Researcher: The target is a putative pterin-4-alpha-carbinolamine dehydratase from Nonomuraea, and the binder is a nanobody, with each chain numbered sequentially.

Target: MSEWKQEGEEIRRTVTAPDFPTAIRIVDEIAVKAEELNHHPDIDIRWRTLHLTLTTHDAGGLTDLDHQLAAIIDDIARKHGA

Starting nanobody: QVQLVESGGRLVQTGGSLRLSCAASGDAISNYNVGWFRQAPGKEREFVAAILRTDGDTYYADSVAGRFTISRDNAKNTVALQMNSLKPEDTAIYYCAARRSLSKSNRYQYWGQGTQVTVSS

Modelled complex:
Amino acid sequence: MSEWKQEGEEIRRTVTAPDFPTAIRIVDEIAVKAEELNHHPDIDIRWRTLHLTLTTHDAGGLTDLDHQLAAIIDDIARKHGA
Amino acid sequence: QVQLVESGGRLVQTGGSLRLSCAASGDAISNYNVGWFRQAPGKEREFVAAILRTDGDTYYADSVAGRFTISRDNAKNTVALQMNSLKPEDTAIYYCAARRSLSKSNRYQYWGQGTQVTVSS
């Protein structure tokens, strides 16, 4: 929650991994959970830094699912030292 | 279609513990991703904890991590929320919600009526 900033109808976070392979592992783990939820972040990968955006487009803003996925992403990042 | 009923909410003192239960009927709770959400007066509903169907992994909001534990009992068809080290800030109506793991909906579909938790100072 504190790592995510609300910008209008979206929340955004930056995750910096220790190295590029770890950044990719973080993305892979996020992908598994996003598919389970059928709810996906926008992910922009810049070397070892991830720029993540969450929103529920057809709801016109944030939903409980966005906040849940944010908590999941935070846990994944923490497990990988990011 | 699953129906959810929360129970266990009551008044407790700061530092106390409380266990909430979410009883499911009409379908097996194991078919769903299940979350606990809460809403304090004048605030938006917020995520508390979730347990995912596929691997049983659990996730928590930062504000409750280390204090709350979500668990699932497939035999009793229930999901529980064990709440320890309660603070006045935990005062809210707590809702259990379920979402089918293969749902195309972008939201939780099934909600209980809520149970009130009040933490006195």

Where is the site?

Modeller: It is mostly helical, covering target Lys33, Glu36, Leu37 and the stretch from Asp64 to Asp75, with Asn38, Thr56 and Asp58 alongside. The structures here are models, so every effect on binding is a prediction rather than a measurement.

The nanobody's CDR2 faces target Lys33 and Glu36, while CDR3 reaches Leu37, Asn38, Asp58, Leu65 and Gln68. In its framework, Phe37 and Arg45 meet target Asp64, and Phe47 lies against His67, Gln68 and Ala71.

Researcher: What do T54G and D57H, both in CDR2, do to the starting design?

Modeller: They are computed to be strongly unfavorable. Binder Thr54 hydrogen-bonds to target Glu36, and binder Asp57 forms a salt bridge with target Lys33. Glycine lacks the hydroxyl and histidine the negative charge, so either loss could matter, but the variant has no reliable placement to inspect.

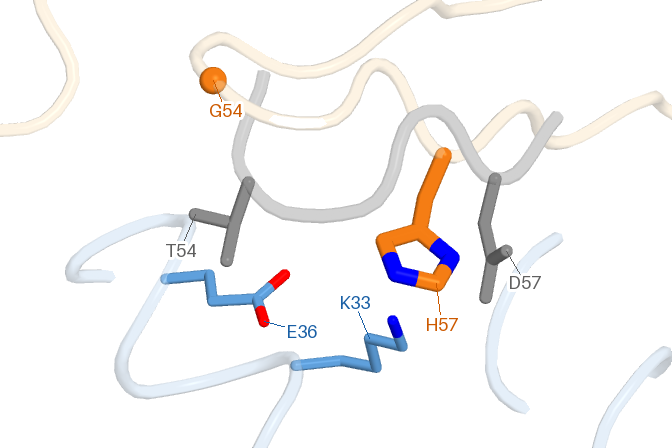
D57H and T54G near target Lys33 and Glu36, with old side chains gray, new ones orange and target residues blue. Only one of the repeated predictions is pictured each time, with dashes for its possible hydrogen bonds; the description keeps to bonds found in a majority of the models.

Researcher: What about L52V and R53S in CDR2, with N106M in CDR3?

Modeller: This set is also computed to be very unfavorable. Binder Leu52 lightly brushes target Lys33, Glu36, Leu37, Gln68 and Ile72, and binder Arg53 grazes Glu36. Binder Asn106 rests on target Thr56 and hydrogen-bonds to Asp58. The variant's position is too uncertain to show which mutation is responsible.

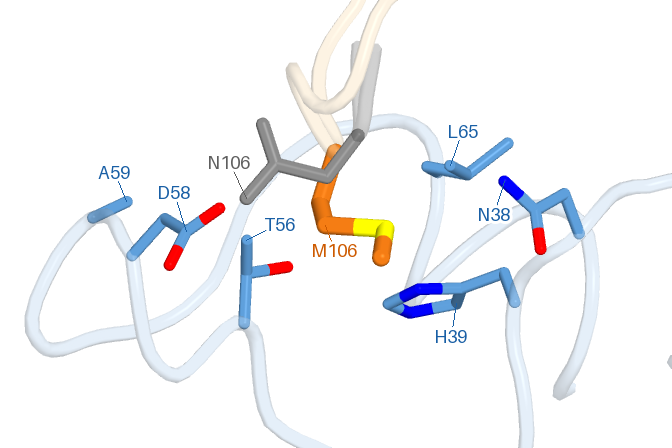
N106M among target Thr56, Asp58 and Leu65.

Researcher: Take A50G and T54A in CDR2, with Y108F in CDR3.

Modeller: The computed effect is about neutral, so the start remains the incumbent. Binder residue 50 loses its contact with target Gln68. Ala54 trades hydrogen bonds to target Glu36 for simple contact, and Phe108 gives up the bond to Gln68 but lies against target Asp64, Leu65 and Gln68. Those hydrogen bonds seem dispensable in this combination.

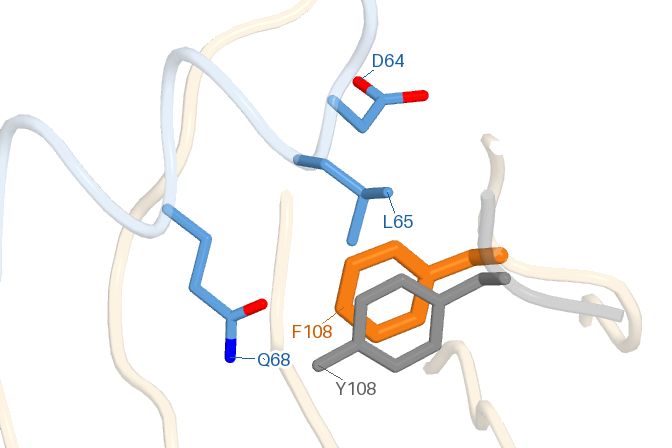
Y108F beside target Asp64, Leu65 and Gln68.

Researcher: And L52Q with S103T, in CDR3?

Modeller: That pair is computed to be highly unfavorable, with no trustworthy docking. Glutamine puts a polar group where binder Leu52 approaches target Leu37 and Ile72, which may be a poor match. Threonine adds a branch where the backbone of binder Ser103 bonds to target Asn38. Their effects cannot be separated.

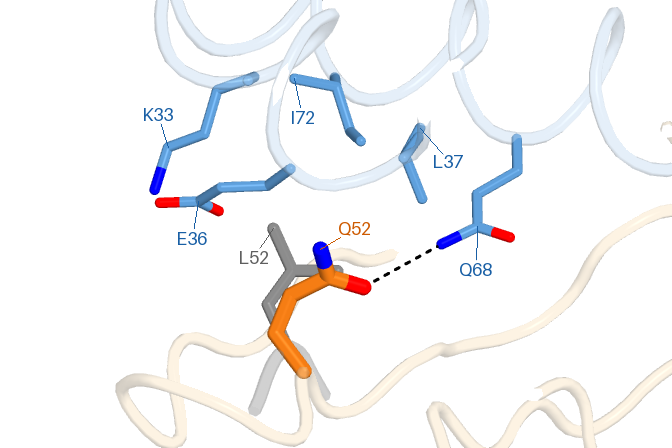
L52Q near target Lys33, Glu36, Leu37, Gln68 and Ile72.

Researcher: How do T54K and N106P fare?

Modeller: They are computed to be favorable, and this variant becomes the incumbent. Binder Lys54 keeps the backbone hydrogen bond to target Glu36 and lies along that residue, which binder Leu52 now contacts too. Pro106 replaces the hydrogen bond to target Asp58 with close contact to Thr56 and Asp58. Lysine may suit the acidic neighbor, though no salt bridge appears, and proline may steady CDR3.

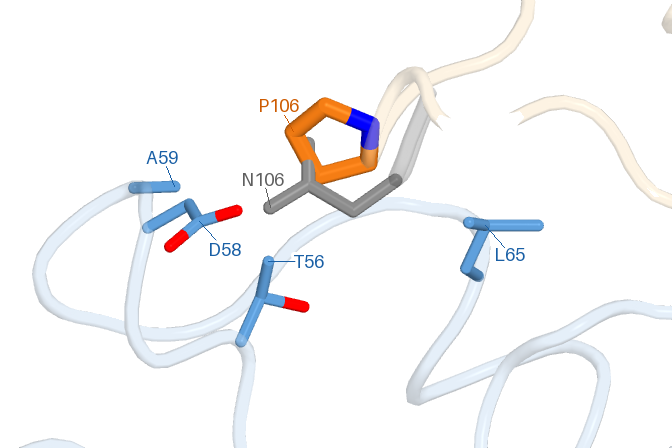
N106P beside target Thr56, Asp58, Ala59 and Leu65.

Researcher: From there, what about L52Y and S103V?

Modeller: The pair is computed to be unfavorable. Where binder Leu52 leans on target Glu36, tyrosine spreads across Lys33, Glu36, Leu37 and Ile72 and hydrogen-bonds to the Lys33 backbone. Binder Val103 keeps the backbone bond to target Asn38. The added contacts do not explain the decline.

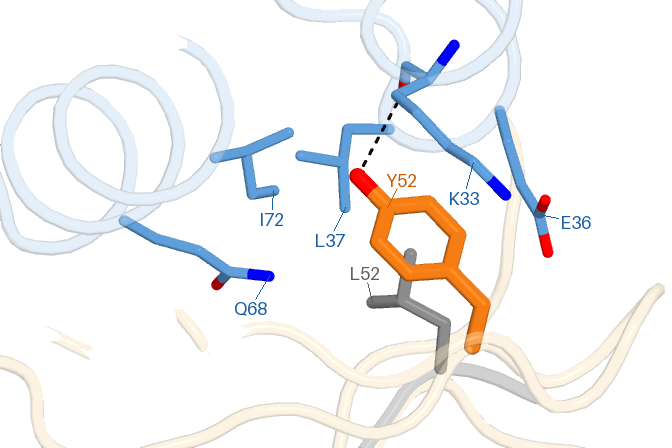
L52Y among target Lys33, Glu36, Leu37 and Ile72.

Researcher: What happens with A50L and Y108M?

Modeller: These are computed to be favorable and are carried forward. Binder Leu50 brings a larger nonpolar side chain against target Gln68, while Met108 loses tyrosine's hydrogen bond and only skims Asp64 and Gln68. Binder Tyr59 gains contact with target Ala71, and binder Ser101 with Glu36. Binder Asp62 loses its salt bridge to target Arg78, and binder Trp111 leaves Asp64. Better filling beside Gln68 is a plausible cause, but Leu50 is not tested alone.

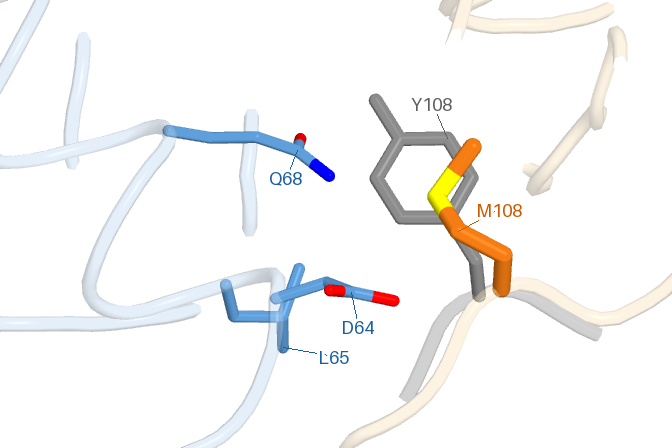
Y108M near target Asp64, Leu65 and Gln68.

Researcher: Consider L52F and K54S, with L102G in CDR3.

Modeller: Together they are computed to be unfavorable. Binder Phe52 extends over target Lys33, Glu36, Leu37 and Ile72, and Ser54 hydrogen-bonds to Glu36. Residue 102 stays marginal, but binder Ser101 and Pro106 lose their contacts with target Glu36 and Thr56. Gains in CDR2 may come at CDR3's expense.

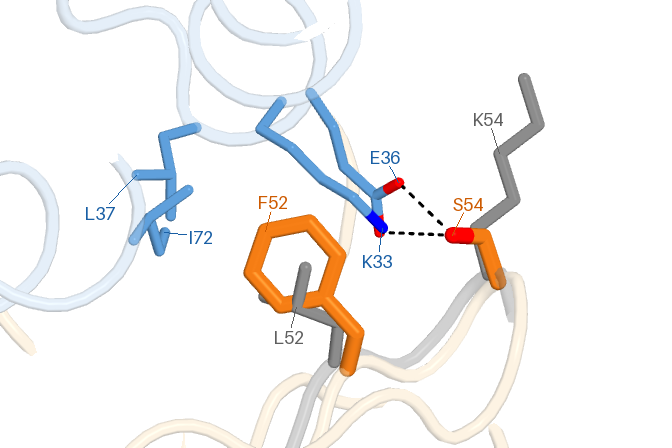
L52F and K54S near target Lys33, Glu36, Leu37 and Ile72.

Researcher: What about S101G, S103W and S105P, all in CDR3?

Modeller: They are computed to make little difference, and the incumbent stays. Binder Gly101 only grazes the region around target Glu36, and Pro105 loses a faint touch on Leu65. Binder Tyr59 also loses a hydrogen bond to target Lys33. Even tryptophan at binder 103 keeps the bond to target Asn38, consistent with a contact made through the backbone.

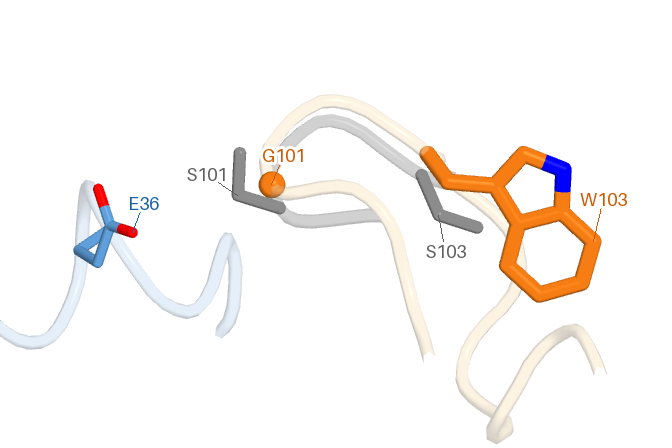
S101G and S103W with target Glu36.

Researcher: And S101D with S105N?

Modeller: That combination is computed to be unfavorable. Neither new residue holds a contact with the target, and binder Leu52 and Lys54 lose their contact and backbone bond, respectively, with target Glu36. Binder Ser101 sits against that glutamate, so an aspartate there may be repelled.

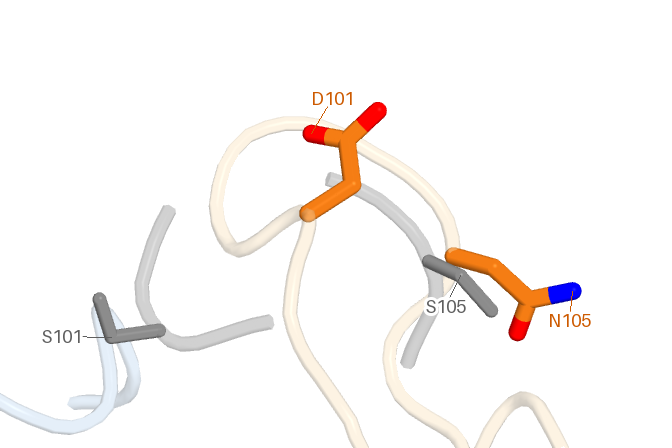
S101D and S105N, with the old binder laid onto the new pose and no target residue close enough to draw.

Researcher: How about R99L and R100D in CDR3?

Modeller: The result is computed to be strongly unfavorable. Binder Arg99 hydrogen-bonds to the backbone of target Leu37 and lies against Leu65. Leucine cannot make that bond and hardly reaches either. Binder residue 100 has no lasting contact before or after, but Ser101 leaves target Glu36. Removing positive charge near an acidic surface may add to the cost.

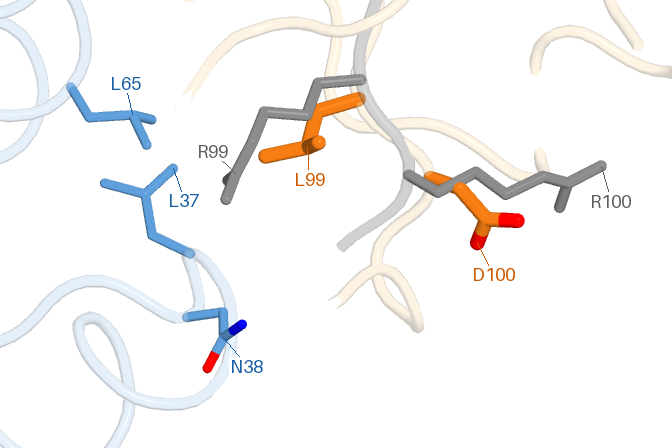
R99L and R100D near target Leu37, Asn38 and Leu65.

Researcher: What do N33S, in CDR1, and L52M do?

Modeller: They are computed to be very unfavorable. Binder Asn33 lightly touches target Glu36 and Leu37, and the shorter serine loses that reach. Binder Met52 keeps contact with Glu36 and adds Leu37. Such small contact changes leave the size of the drop unexplained.

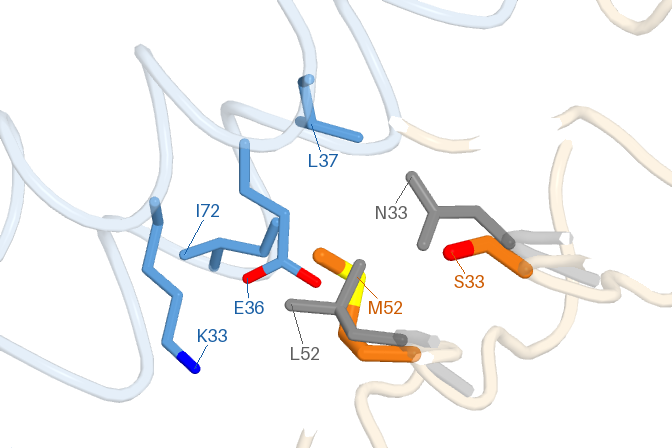
L52M and N33S near target Lys33, Glu36, Leu37 and Ile72.

Researcher: And N33K with M108T?

Modeller: This variant is computed to be highly unfavorable too. The binder's new Lys33 bonds to the backbone of target Glu36 and rests on Leu37, while Thr108 loses touch with the target. Binder Arg107 gains a salt bridge to target Asp58, but binder Tyr59, Ser101 and Ser103 lose interactions with target Lys33, Glu36 and Asn38. The interface seems to rearrange, at a net cost.

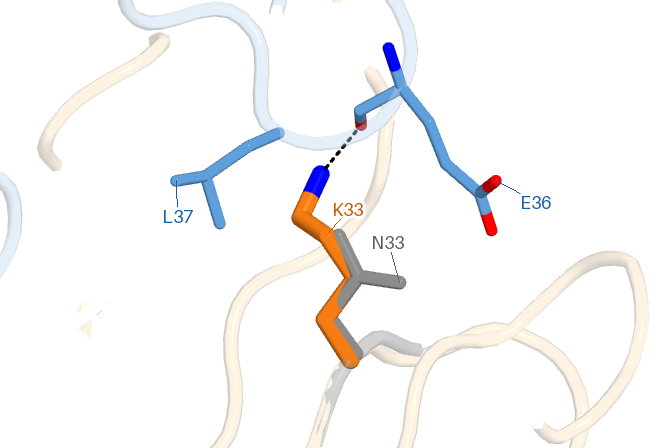
N33K beside target Glu36 and Leu37.

Researcher: What if L52F is paired with R99L?

Modeller: The pairing is computed to be strongly unfavorable. Binder Phe52 again covers target Lys33, Glu36, Leu37 and Ile72, while Leu99 loses the Leu37 backbone bond and the Leu65 contact. CDR2 gains other contacts, but binder Phe37, Phe47 and Leu50 come away from target Asp64, His67 and Gln68. That suggests the nanobody tilts toward CDR2.

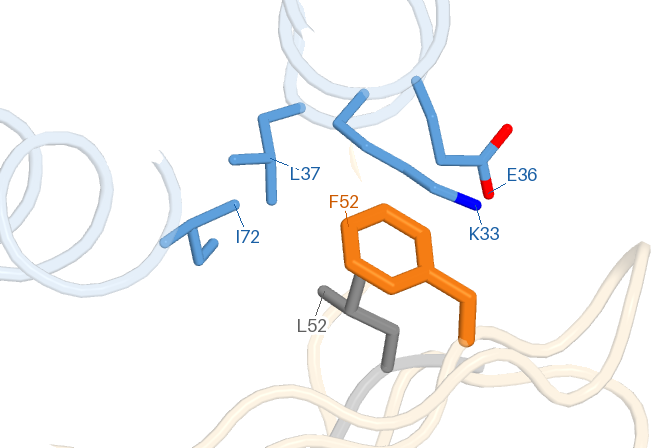
L52F among target Lys33, Glu36, Leu37 and Ile72.

Researcher: What about L50W and L52I?

Modeller: These are computed to be very unfavorable, and the model cannot settle on a placement. The binder's leucines sit against target Gln68 and Glu36, respectively. Tryptophan may be too bulky for the first spot, or isoleucine's branching may fit the second badly.

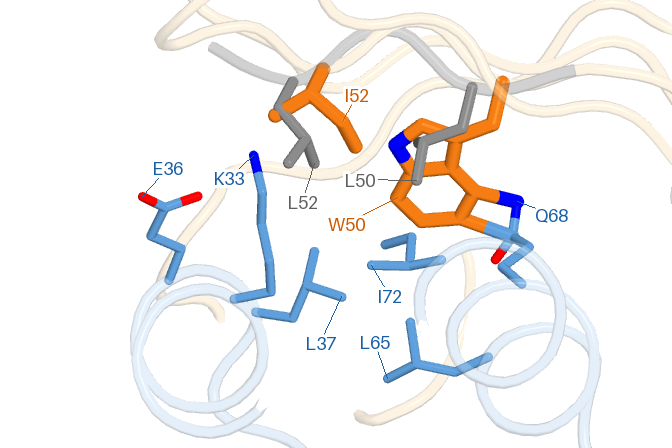
L50W and L52I near target Lys33, Glu36, Leu37, Gln68 and Ile72.

Researcher: And L52Y with S101Y?

Modeller: Their computed effect is strongly unfavorable. Binder Tyr52 bonds to the backbone of target Lys33 and contacts Lys33, Glu36 and Ile72. Tyr101 only brushes Glu36, where serine sat closely. Two large rings may be hard to accommodate around that glutamate, though the contacts do not establish it.

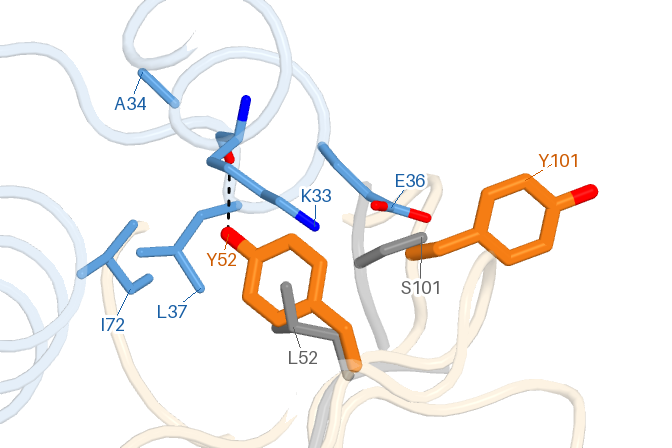
L52Y and S101Y near target Lys33, Glu36, Leu37 and Ile72.

Researcher: How do R53E, S105E and M108Y compare with the incumbent?

Modeller: They are computed to be favorable, giving a new incumbent. Binder Tyr108 restores the hydrogen bond and close contact with target Gln68, now alongside Leu50. Glu53 loses arginine's faint touch on target Glu36, and Glu105 only skims Leu65, as serine does. Binder Lys54 loses its backbone bond to Glu36, and binder Ser101 and Tyr59 ease off target Glu36 and Ala71. Tyrosine offers the clearest explanation, but the glutamates may contribute.

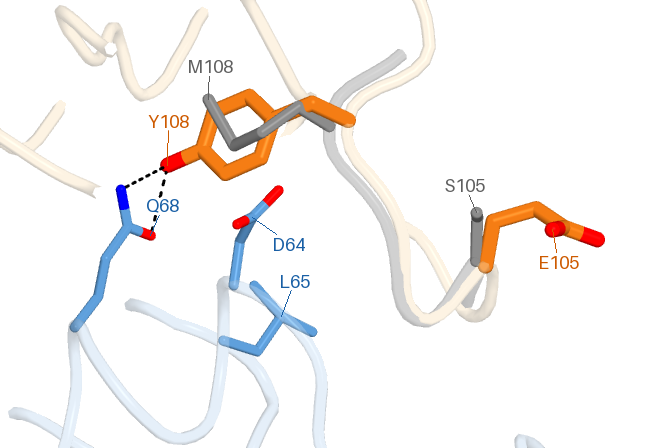
M108Y and S105E near target Asp64, Leu65 and Gln68.

Researcher: What about G35L in CDR1, Y59M in CDR2 and S101V?

Modeller: The trio is computed to be highly unfavorable, with no dependable binding geometry. Binder Gly35 lies near target Gln68, where leucine may not fit. Methionine removes the ring that binder Tyr59 lays across target Lys33, Ile72 and Asp75, and valine adds bulk near Glu36, Leu37 and Asn38. Any of these could be responsible.

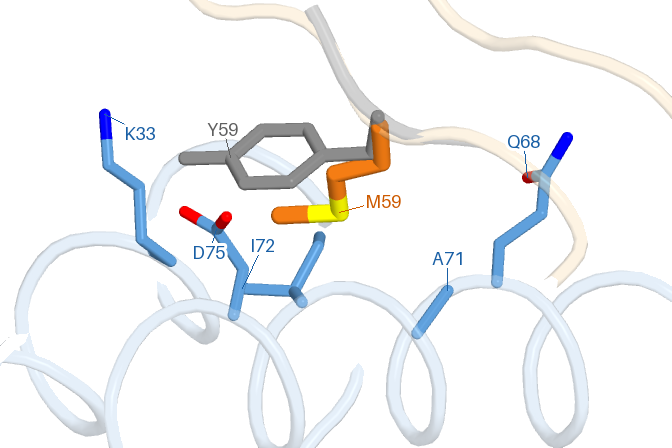
Y59M near target Lys33, Ile72 and Asp75, with the variant laid onto the earlier design's pose.

Researcher: Which design comes out best overall?

Modeller: The one carrying A50L, R53E, T54K, S105E and N106P, with Tyr108 restored. It is computed to be far more favorable than the start, and its interface is confidently predicted.

Final nanobody: QVQLVESGGRLVQTGGSLRLSCAASGDAISNYNVGWFRQAPGKEREFVALILEKDGDTYYADSVAGRFTISRDNAKNTVALQMNSLKPEDTAIYYCAARRSLSKEPRYQYWGQGTQVTVSS

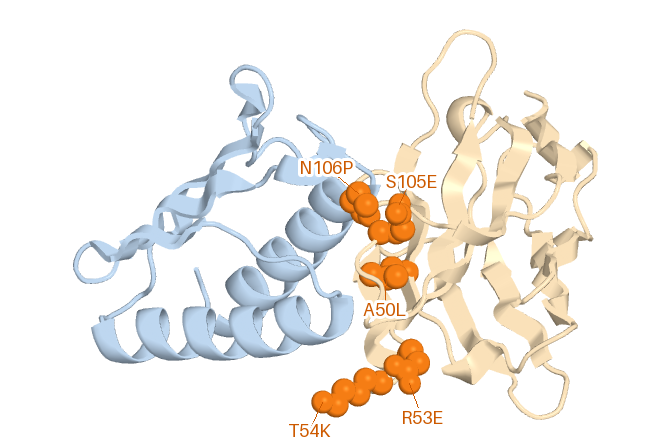
The whole final complex, with the target pale blue, the binder pale orange and side chains that differ from the start as orange spheres.

Researcher: So what does this target want from a binder?

Modeller: The predictions favor a nanobody whose Asp55 and Asp57 pair with target Lys33, with Tyr59 spanning Lys33, Ile72 and Asp75. Around target Gln68 they favor nonpolar and aromatic cover from binder Phe47, Leu50 and Tyr108, while binder Phe37 and Arg45 hold target Asp64. Binder Leu52 and Lys54 lie against target Glu36. Binder Asn33 and Arg99 bond to the backbone of target Glu36 and Leu37, the backbone of binder 103 bonds to target Asn38, and binder Pro106 rests on target Thr56.

They disfavor replacing binder Leu52, even with rings that add contacts, as well as replacing Asn33, putting leucine at 99, or putting acidic or larger side chains at 101. Because the mutations come in groups, these are patterns rather than isolated effects, but they point to a close fit across the whole site over extra contacts at one spot.